# Substitutions in a minibinder against HslV

The target was the ATP-dependent protease subunit HslV from Borrelia turicatae.

Target sequence: MSFKGTTVIAIRRGGKTVVAADGQVTFGYTVLKSNAIKIRKLFNGKILAGFAGSTSDAITLFEKFEEKVKAREDGIIDIKRAAVELAKDWRSDKILHKLEAMMLVADSENILLISGTGDVVEPEEDVISIGSGGNYAYSAALAYMENKKLSAADIAFKSLKVAARVCIYTNSNIVLEEIS

Starting minibinder: MESEKAKEFKKLAAKFLKKNKLKELKDIMDKDVLVKIIVNILKFMMGSEMKEAGVTDEELKEFVKEYLEQ

The two are predicted to dock like this:
Amino acid sequence: MSFKGTTVIAIRRGGKTVVAADGQVTFGYTVLKSNAIKIRKLFNGKILAGFAGSTSDAITLFEKFEEKVKAREDGIIDIKRAAVELAKDWRSDKILHKLEAMMLVADSENILLISGTGDVVEPEEDVISIGSGGNYAYSAALAYMENKKLSAADIAFKSLKVAARVCIYTNSNIVLEEIS
Amino acid sequence: MESEKAKEFKKLAAKFLKKNKLKELKDIMDKDVLVKIIVNILKFMMGSEMKEAGVTDEELKEFVKEYLEQ
Repeated sequence: MSFKGTTVIAIRRGGKTVVAADGQVTFGYTVLKSNAIKIRKLFNGKILAGFAGSTSDAITLFEKFEEKVKAREDGIIDIKRAAVELAKDWRSDKILHKLEAMMLVADSENILLISGTGDVVEPEEDVISIGSGGNYAYSAALAYMENKKLSAADIAFKSLKVAARVCIYTNSNIVLEEIS
Repeated sequence: MESEKAKEFKKLAAKFLKKNKLKELKDIMDKDVLVKIIVNILKFMMGSEMKEAGVTDEELKEFVKEYLEQ
């Protein structure tokens, strides 16, 4: 049995960057939380980070990521560099490499996926999703993005509603954060 | 004419759609949007099986439309 901290999606459209998530945390077949916060605002809201996995793993990885951003002495925030550095540490660290998790990070221009295998992924479609409902949310987002009238926030919300309807590990208690 | 691999793929896809109750999304969205979503799900989740079976995007879309009519 494992923790499932379920569905997180990041979308960029129209100069807006959005990260949204449901509130459910599940262990095996037991719902442990319905209102868990899976998105963290960093650097006065200039960076959003989202996580799928256990809450303790999330806290550890958010702290490590923030350290990588802070290590830059010129004050410039470079989430691509920080993501690559974290991915290297995550893959090679005796404790971190055992974490079964995926993390999203986003700023005003980028969304990135970071995994424990050492991968950093930049999406082609300006959409990334993670967690148990991630494939459903991603597939819905691609369809909704064909509607040019929908904002990034509209698409993220609607996509999580699709995941919540069909994924038993995803609820409808949606939290959404935006960088503008 | 449809190959045996294409028939097998559609059987597996129908089983997947039923298990995950994807028809239930009809209650909350337009059918045209739902067809697109399900096509995307099947391409994402079963894309290699689809390619091996020689099922085209258009054949997949038609399959999804038919499935939703049932």

All structures and outcomes here came from computational prediction, and none was measured at the bench.

## Design 1: I37->F, I41->V, Y67->W

Predicted affinity was much higher than for the starting binder. In the binder's third helix, I37 had rested on target A140, Y144 and V162. F37 gave up Y144 but reached Y136 and S139, while the smaller V41 kept Y136 and let go of S139. Binder I28 and M29 settled onto target V162, with M29 also covering Y144, although F44 left target Y138. Position 67 had no steady contact before or after.

A broad ring plausibly suited this largely nonpolar patch, but no substitution was tested alone. This design became the baseline.

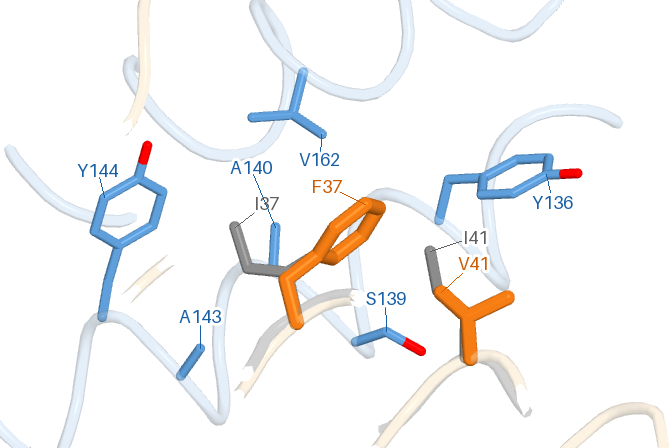
I37->F and I41->V near target Y136, S139, A140, A143, Y144 and V162, with old side chains gray, new ones orange and target residues blue. The close-ups each come from a single predicted structure, whose polar contacts are dashed; the text follows the consensus of the predictions, so the two can differ.

## Design 2: L25->P, M29->L

This pair was predicted to diminish binding sharply, and the binder could not be placed with confidence. L25, in the second helix, had lain against target V162, R165 and V166, and M29, in the following loop, against Y144 and V162. Proline may have distorted the helix, or the branched leucine may have lacked methionine's reach. The baseline was kept.

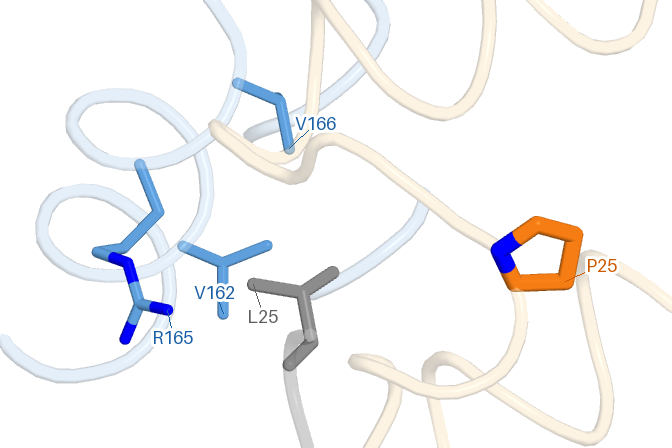
L25->P overlaid on the baseline pose, beside target V162, R165 and V166.

## Design 3: L22->M, M29->Y

The variant was expected to be a much weaker binder and was dropped. Binder L22 had touched target V166, and M29 had bridged Y144 and V162. No reliable pose emerged to show the new contacts, but a rigid tyrosine ring may have fitted poorly where a flexible methionine had been.

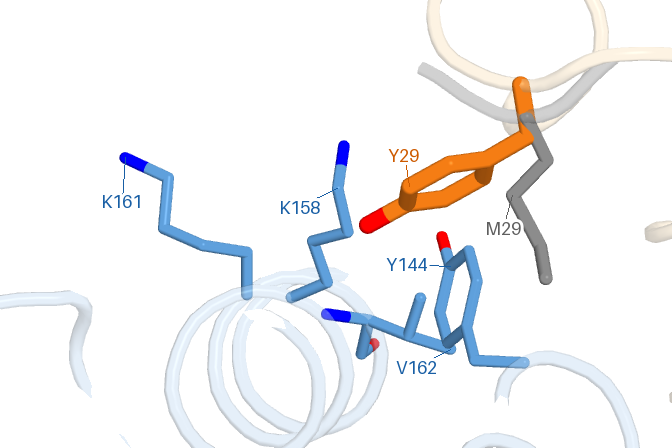
M29->Y superimposed on the baseline pose, with target Y144, K158, K161 and V162.

## Design 4: K18->E, N20->K

Predicted binding was improved. Both positions lay in the binder's first helix, and residue 18 made no lasting contact in either form. N20 had hydrogen-bonded to target Y136; K20 preserved that bond and also leaned on V166. Lysine's long hydrocarbon stem probably allowed it to do both, though an indirect effect of E18 could not be excluded. Both substitutions entered the baseline.

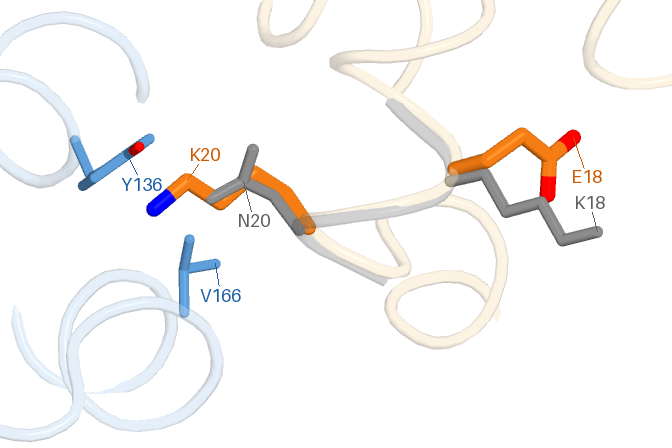
N20->K and K18->E, shown with target Y136 and V166.

## Design 5: F16->M, V33->M

This design was predicted to bind worse than the baseline. M16 lost the faint contact that F16 had made with target Y136. In the third helix, M33 covered the same target residues as valine, A143 and Y144. Binder L25 gained V162, but K20 and L22 came off V166 and M45 came off N135. These scattered losses suggested a small shift of the whole binder. Neither substitution was retained.

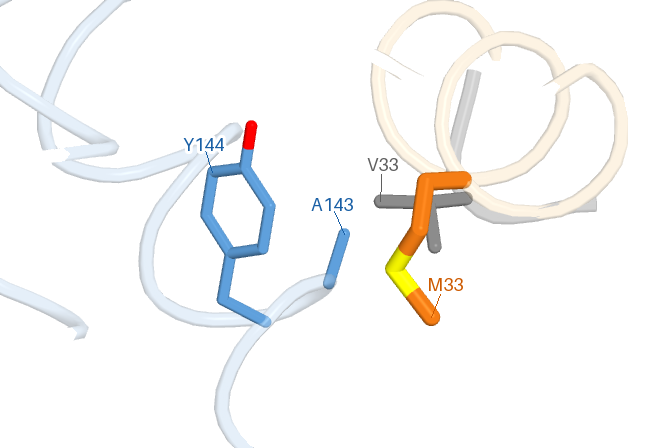
V33->M next to target A143 and Y144.

## Design 6: L25->Y, I28->E, M45->V

Predicted affinity was far lower, with no dependable binding pose. In the baseline, binder L25 had contacted target R165 and V166, I28 had sat on V162, and M45 had reached N135 and Y136. The substitutions added bulk at the first site, put a charge against a nonpolar valine at the second and shortened the third. Any of these could have been costly, and all were discarded.

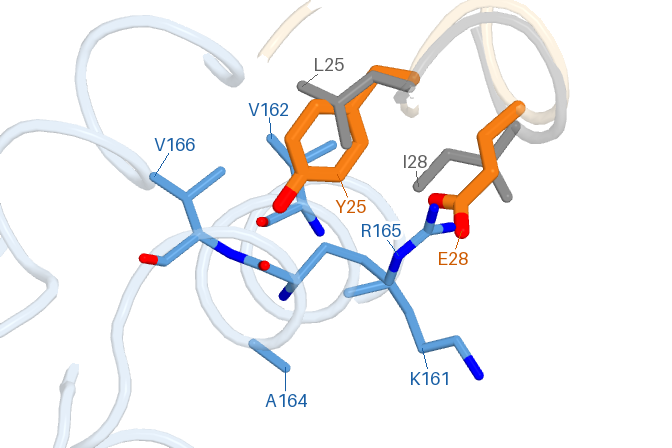
L25->Y and I28->E placed on the baseline pose, near target K161, V162, A164, R165 and V166.

## Design 7: F16->L, I28->H

Predicted binding was reduced, so the baseline stood. L16 lacked phenylalanine's light touch on target Y136. H28 left V162 to lie against target R165 and hydrogen-bond with it. Meanwhile R165 lost its salt bridge to binder D27 and its backbone hydrogen bond with E24, and K20 slipped off V166. The new polar contact seemed a poor exchange for the established ones and for isoleucine's nonpolar packing.

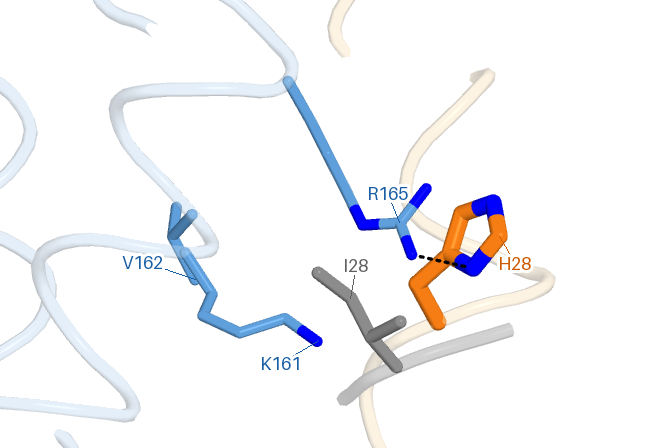
I28->H alongside target K161, V162 and R165.

## Design 8: M29->F, F37->V, F44->T

Together these were predicted to diminish binding greatly, leaving the binder's position uncertain. M29 had covered target Y144 and V162, F37 had spanned Y136, S139, A140 and V162, and F44 had rested on N135. Valine and threonine are much smaller and favor helices less, so they may have hollowed out the third helix's binding face. The stiff ring at 29 was another possible cause. None was carried forward.

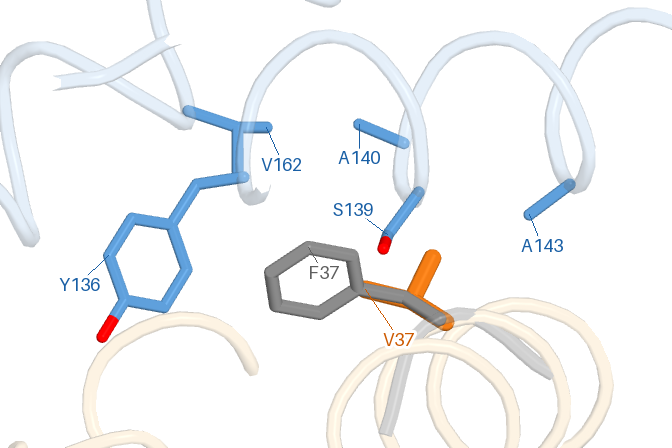
F37->V mapped onto the baseline pose, among target Y136, S139, A140, A143 and V162.

## Design 9: L22->M, F44->L

The result was expected to be a stronger binder and became the new baseline. M22, in the second helix, kept leucine's contact with target V166 and extended to Y136. L44 lay on target N135 as phenylalanine had, so a ring appeared unnecessary there.

Methionine's extra reach was the visible gain, although the two effects were not separated. L22->M had also been in design 3, which pointed to M29->Y as the likelier problem there.

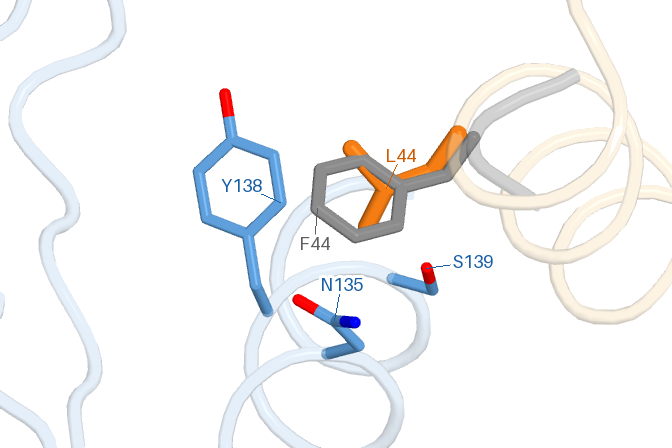
F44->L beside target N135, Y138 and S139.

## Design 10: D27->G, F37->Y

Predicted affinity was lower, and both substitutions were set aside. G27 abolished the salt bridge to target R165, and glycine may also have loosened the second helix. Y37 touched the same target residues as phenylalanine (Y136, S139, A140 and V162), with no hydrogen bond apparent for its hydroxyl. Binder L25 gained V162 and I28 gained R165, but M22 lost both Y136 and V166. The missing charge pair was a plausible cause, as was a hydroxyl in nonpolar surroundings.

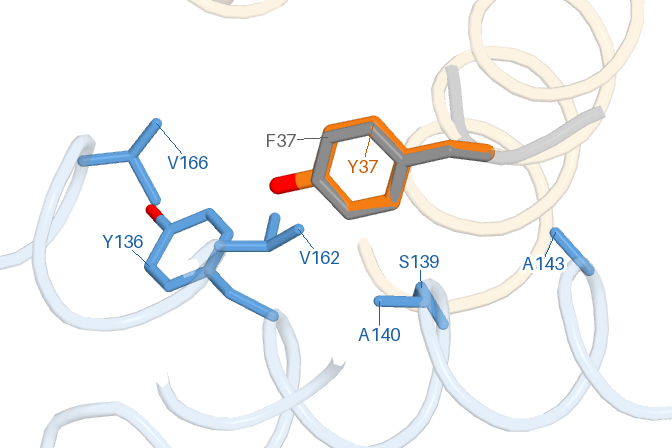
F37->Y surrounded by target Y136, S139, A140, A143, V162 and V166.

## Design 11: L25->F, K36->M, F37->Y

This combination was predicted to bind far worse and was not adopted. No convincing pose was found. Binder K36 had lain along target A143 and formed a salt bridge with E146, which neutral methionine could not do. F25 brought a ring to leucine's site on R165 and V166. Since Y37 had been compatible with a defined pose in design 10, the other substitutions probably contributed to its loss.

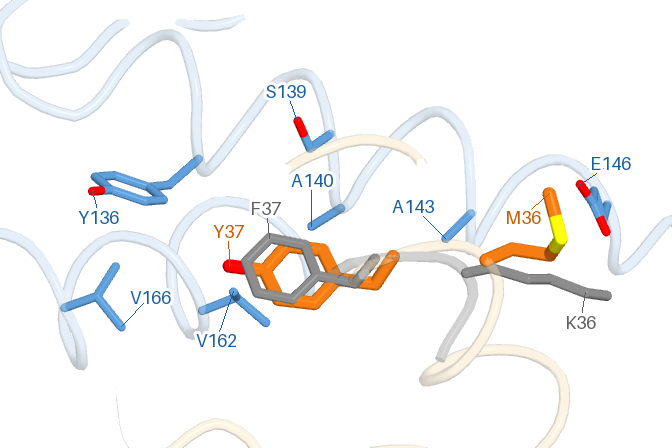
F37->Y and K36->M, with target Y136, S139, A140, A143, E146, V162 and V166.

## Design 12: K20->L, V33->I, N40->F

Predicted binding was greatly reduced. L20 packed against target Y136 and V166, which K20 only grazed in this baseline, and I33 added A143 to valine's contact with Y144. F40 spread over target S139, L142 and A143 but gave up asparagine's hydrogen bond to the S139 backbone. Binder M22 also lost Y136.

Covering a backbone polar group without a partner may have outweighed the added packing, though the contacts did not fully explain so large a drop. The baseline was unchanged.

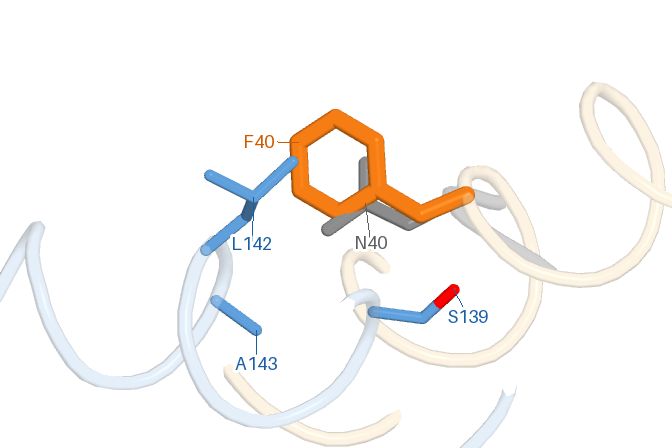
N40->F against target S139, L142 and A143.

## Design 13: E24->I, L44->A

A much weaker binder was expected from this pair, and its placement was unresolved. Binder E24 had made a backbone hydrogen bond with target R165, which isoleucine could in principle have kept, though its branched side chain may have disturbed the helix. Alanine was probably too short to replace L44 on target N135. Both substitutions were left out.

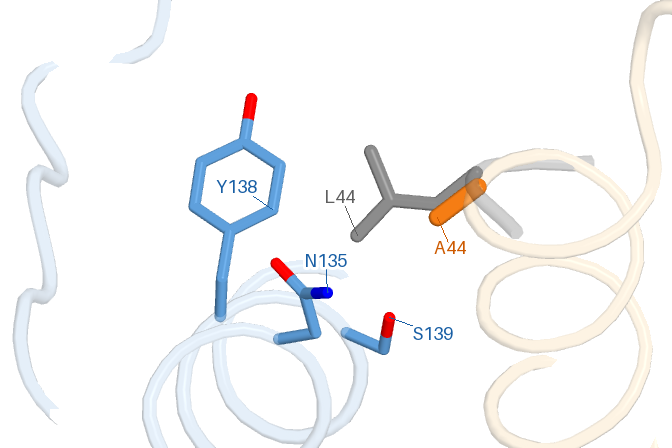
L44->A overlaid on the baseline pose, near target N135, Y138 and S139.

## Design 14: K20->L, L25->E, K36->F

Predicted affinity was much lower, again without a trustworthy pose, and the baseline remained. E25 put a charge where leucine had packed on target R165 and V166, while F36 removed the charge that had paired with target E146. L20 replaced a lysine that only brushed Y136 and V166. Because design 12 had held a pose with L20, the changes at 25 and 36 were the stronger suspects.

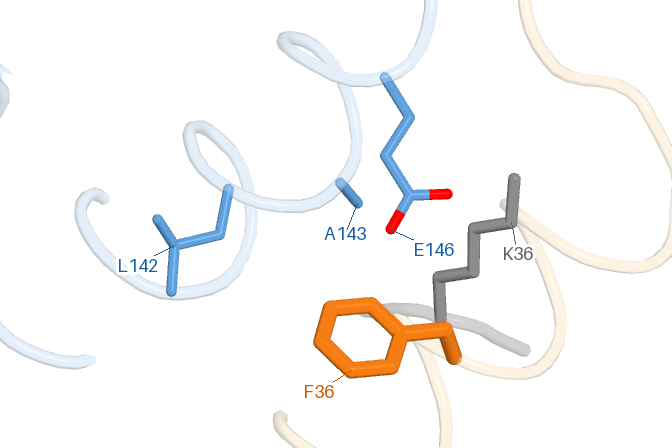
K36->F near target L142, A143 and E146.

## Design 15: K20->A, L25->M, K36->R

The variant was predicted to bind worse and was not kept. A20 lost lysine's slight contact with target Y136 and only skimmed V166. M25 held R165 and V166 and added V162. R36 preserved the packing on target A143 and E146 and the salt bridge, and added a hydrogen bond to the A143 backbone. Binder I28 also gained R165. These mostly richer contacts did not account for the decline.

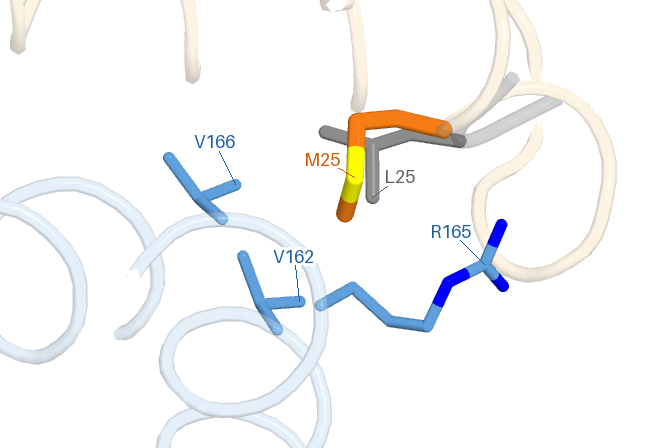
L25->M with target V162, R165 and V166.

## What the predictions favored

Design 9 was the best overall, with a confidently modelled interface and much higher predicted affinity than the start. It carried K18->E, N20->K, L22->M, I37->F, I41->V, F44->L and Y67->W.

Final sequence: MESEKAKEFKKLAAKFLEKKKMKELKDIMDKDVLVKFIVNVLKLMMGSEMKEAGVTDEELKEFVKEWLEQ

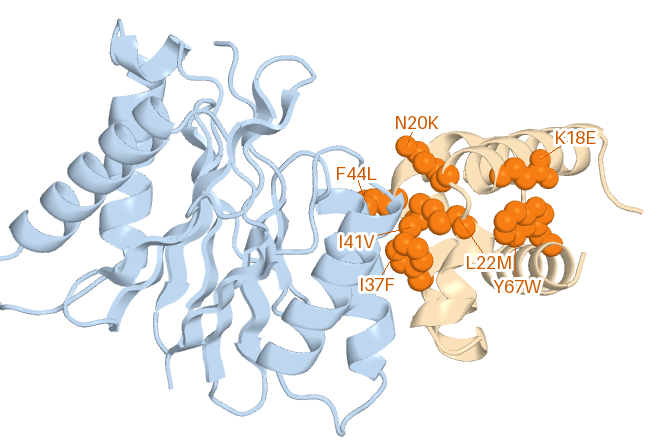
The final complex, with the target pale blue, the binder pale orange and side chains that differ from the start as orange spheres.

The predictions favored nonpolar cover over the target's helical patch of Y136, A140, Y144, V162 and V166. Binder F37 sat at its center, with V41 and F16 on Y136, I28 on V162 and V33 on Y144. Flexible methionines at 22, 29 and 45 linked neighboring target residues, while medium-sized leucines suited position 25, on R165 and V166, and position 44, on N135.

Around this patch, the preferred designs kept an acid at binder 27 for target R165, a base at 36 for E146, asparagine at 40 for the S139 backbone, and the backbone hydrogen bond between E24 and R165.

The features to avoid, all inferred from combined substitutions, were rings, proline or charge at 25, replacement of M29, polar residues at 28, small side chains at 37 or 44, and loss of the salt bridges or the N40 hydrogen bond. Extra contacts alone did not reliably raise predicted affinity.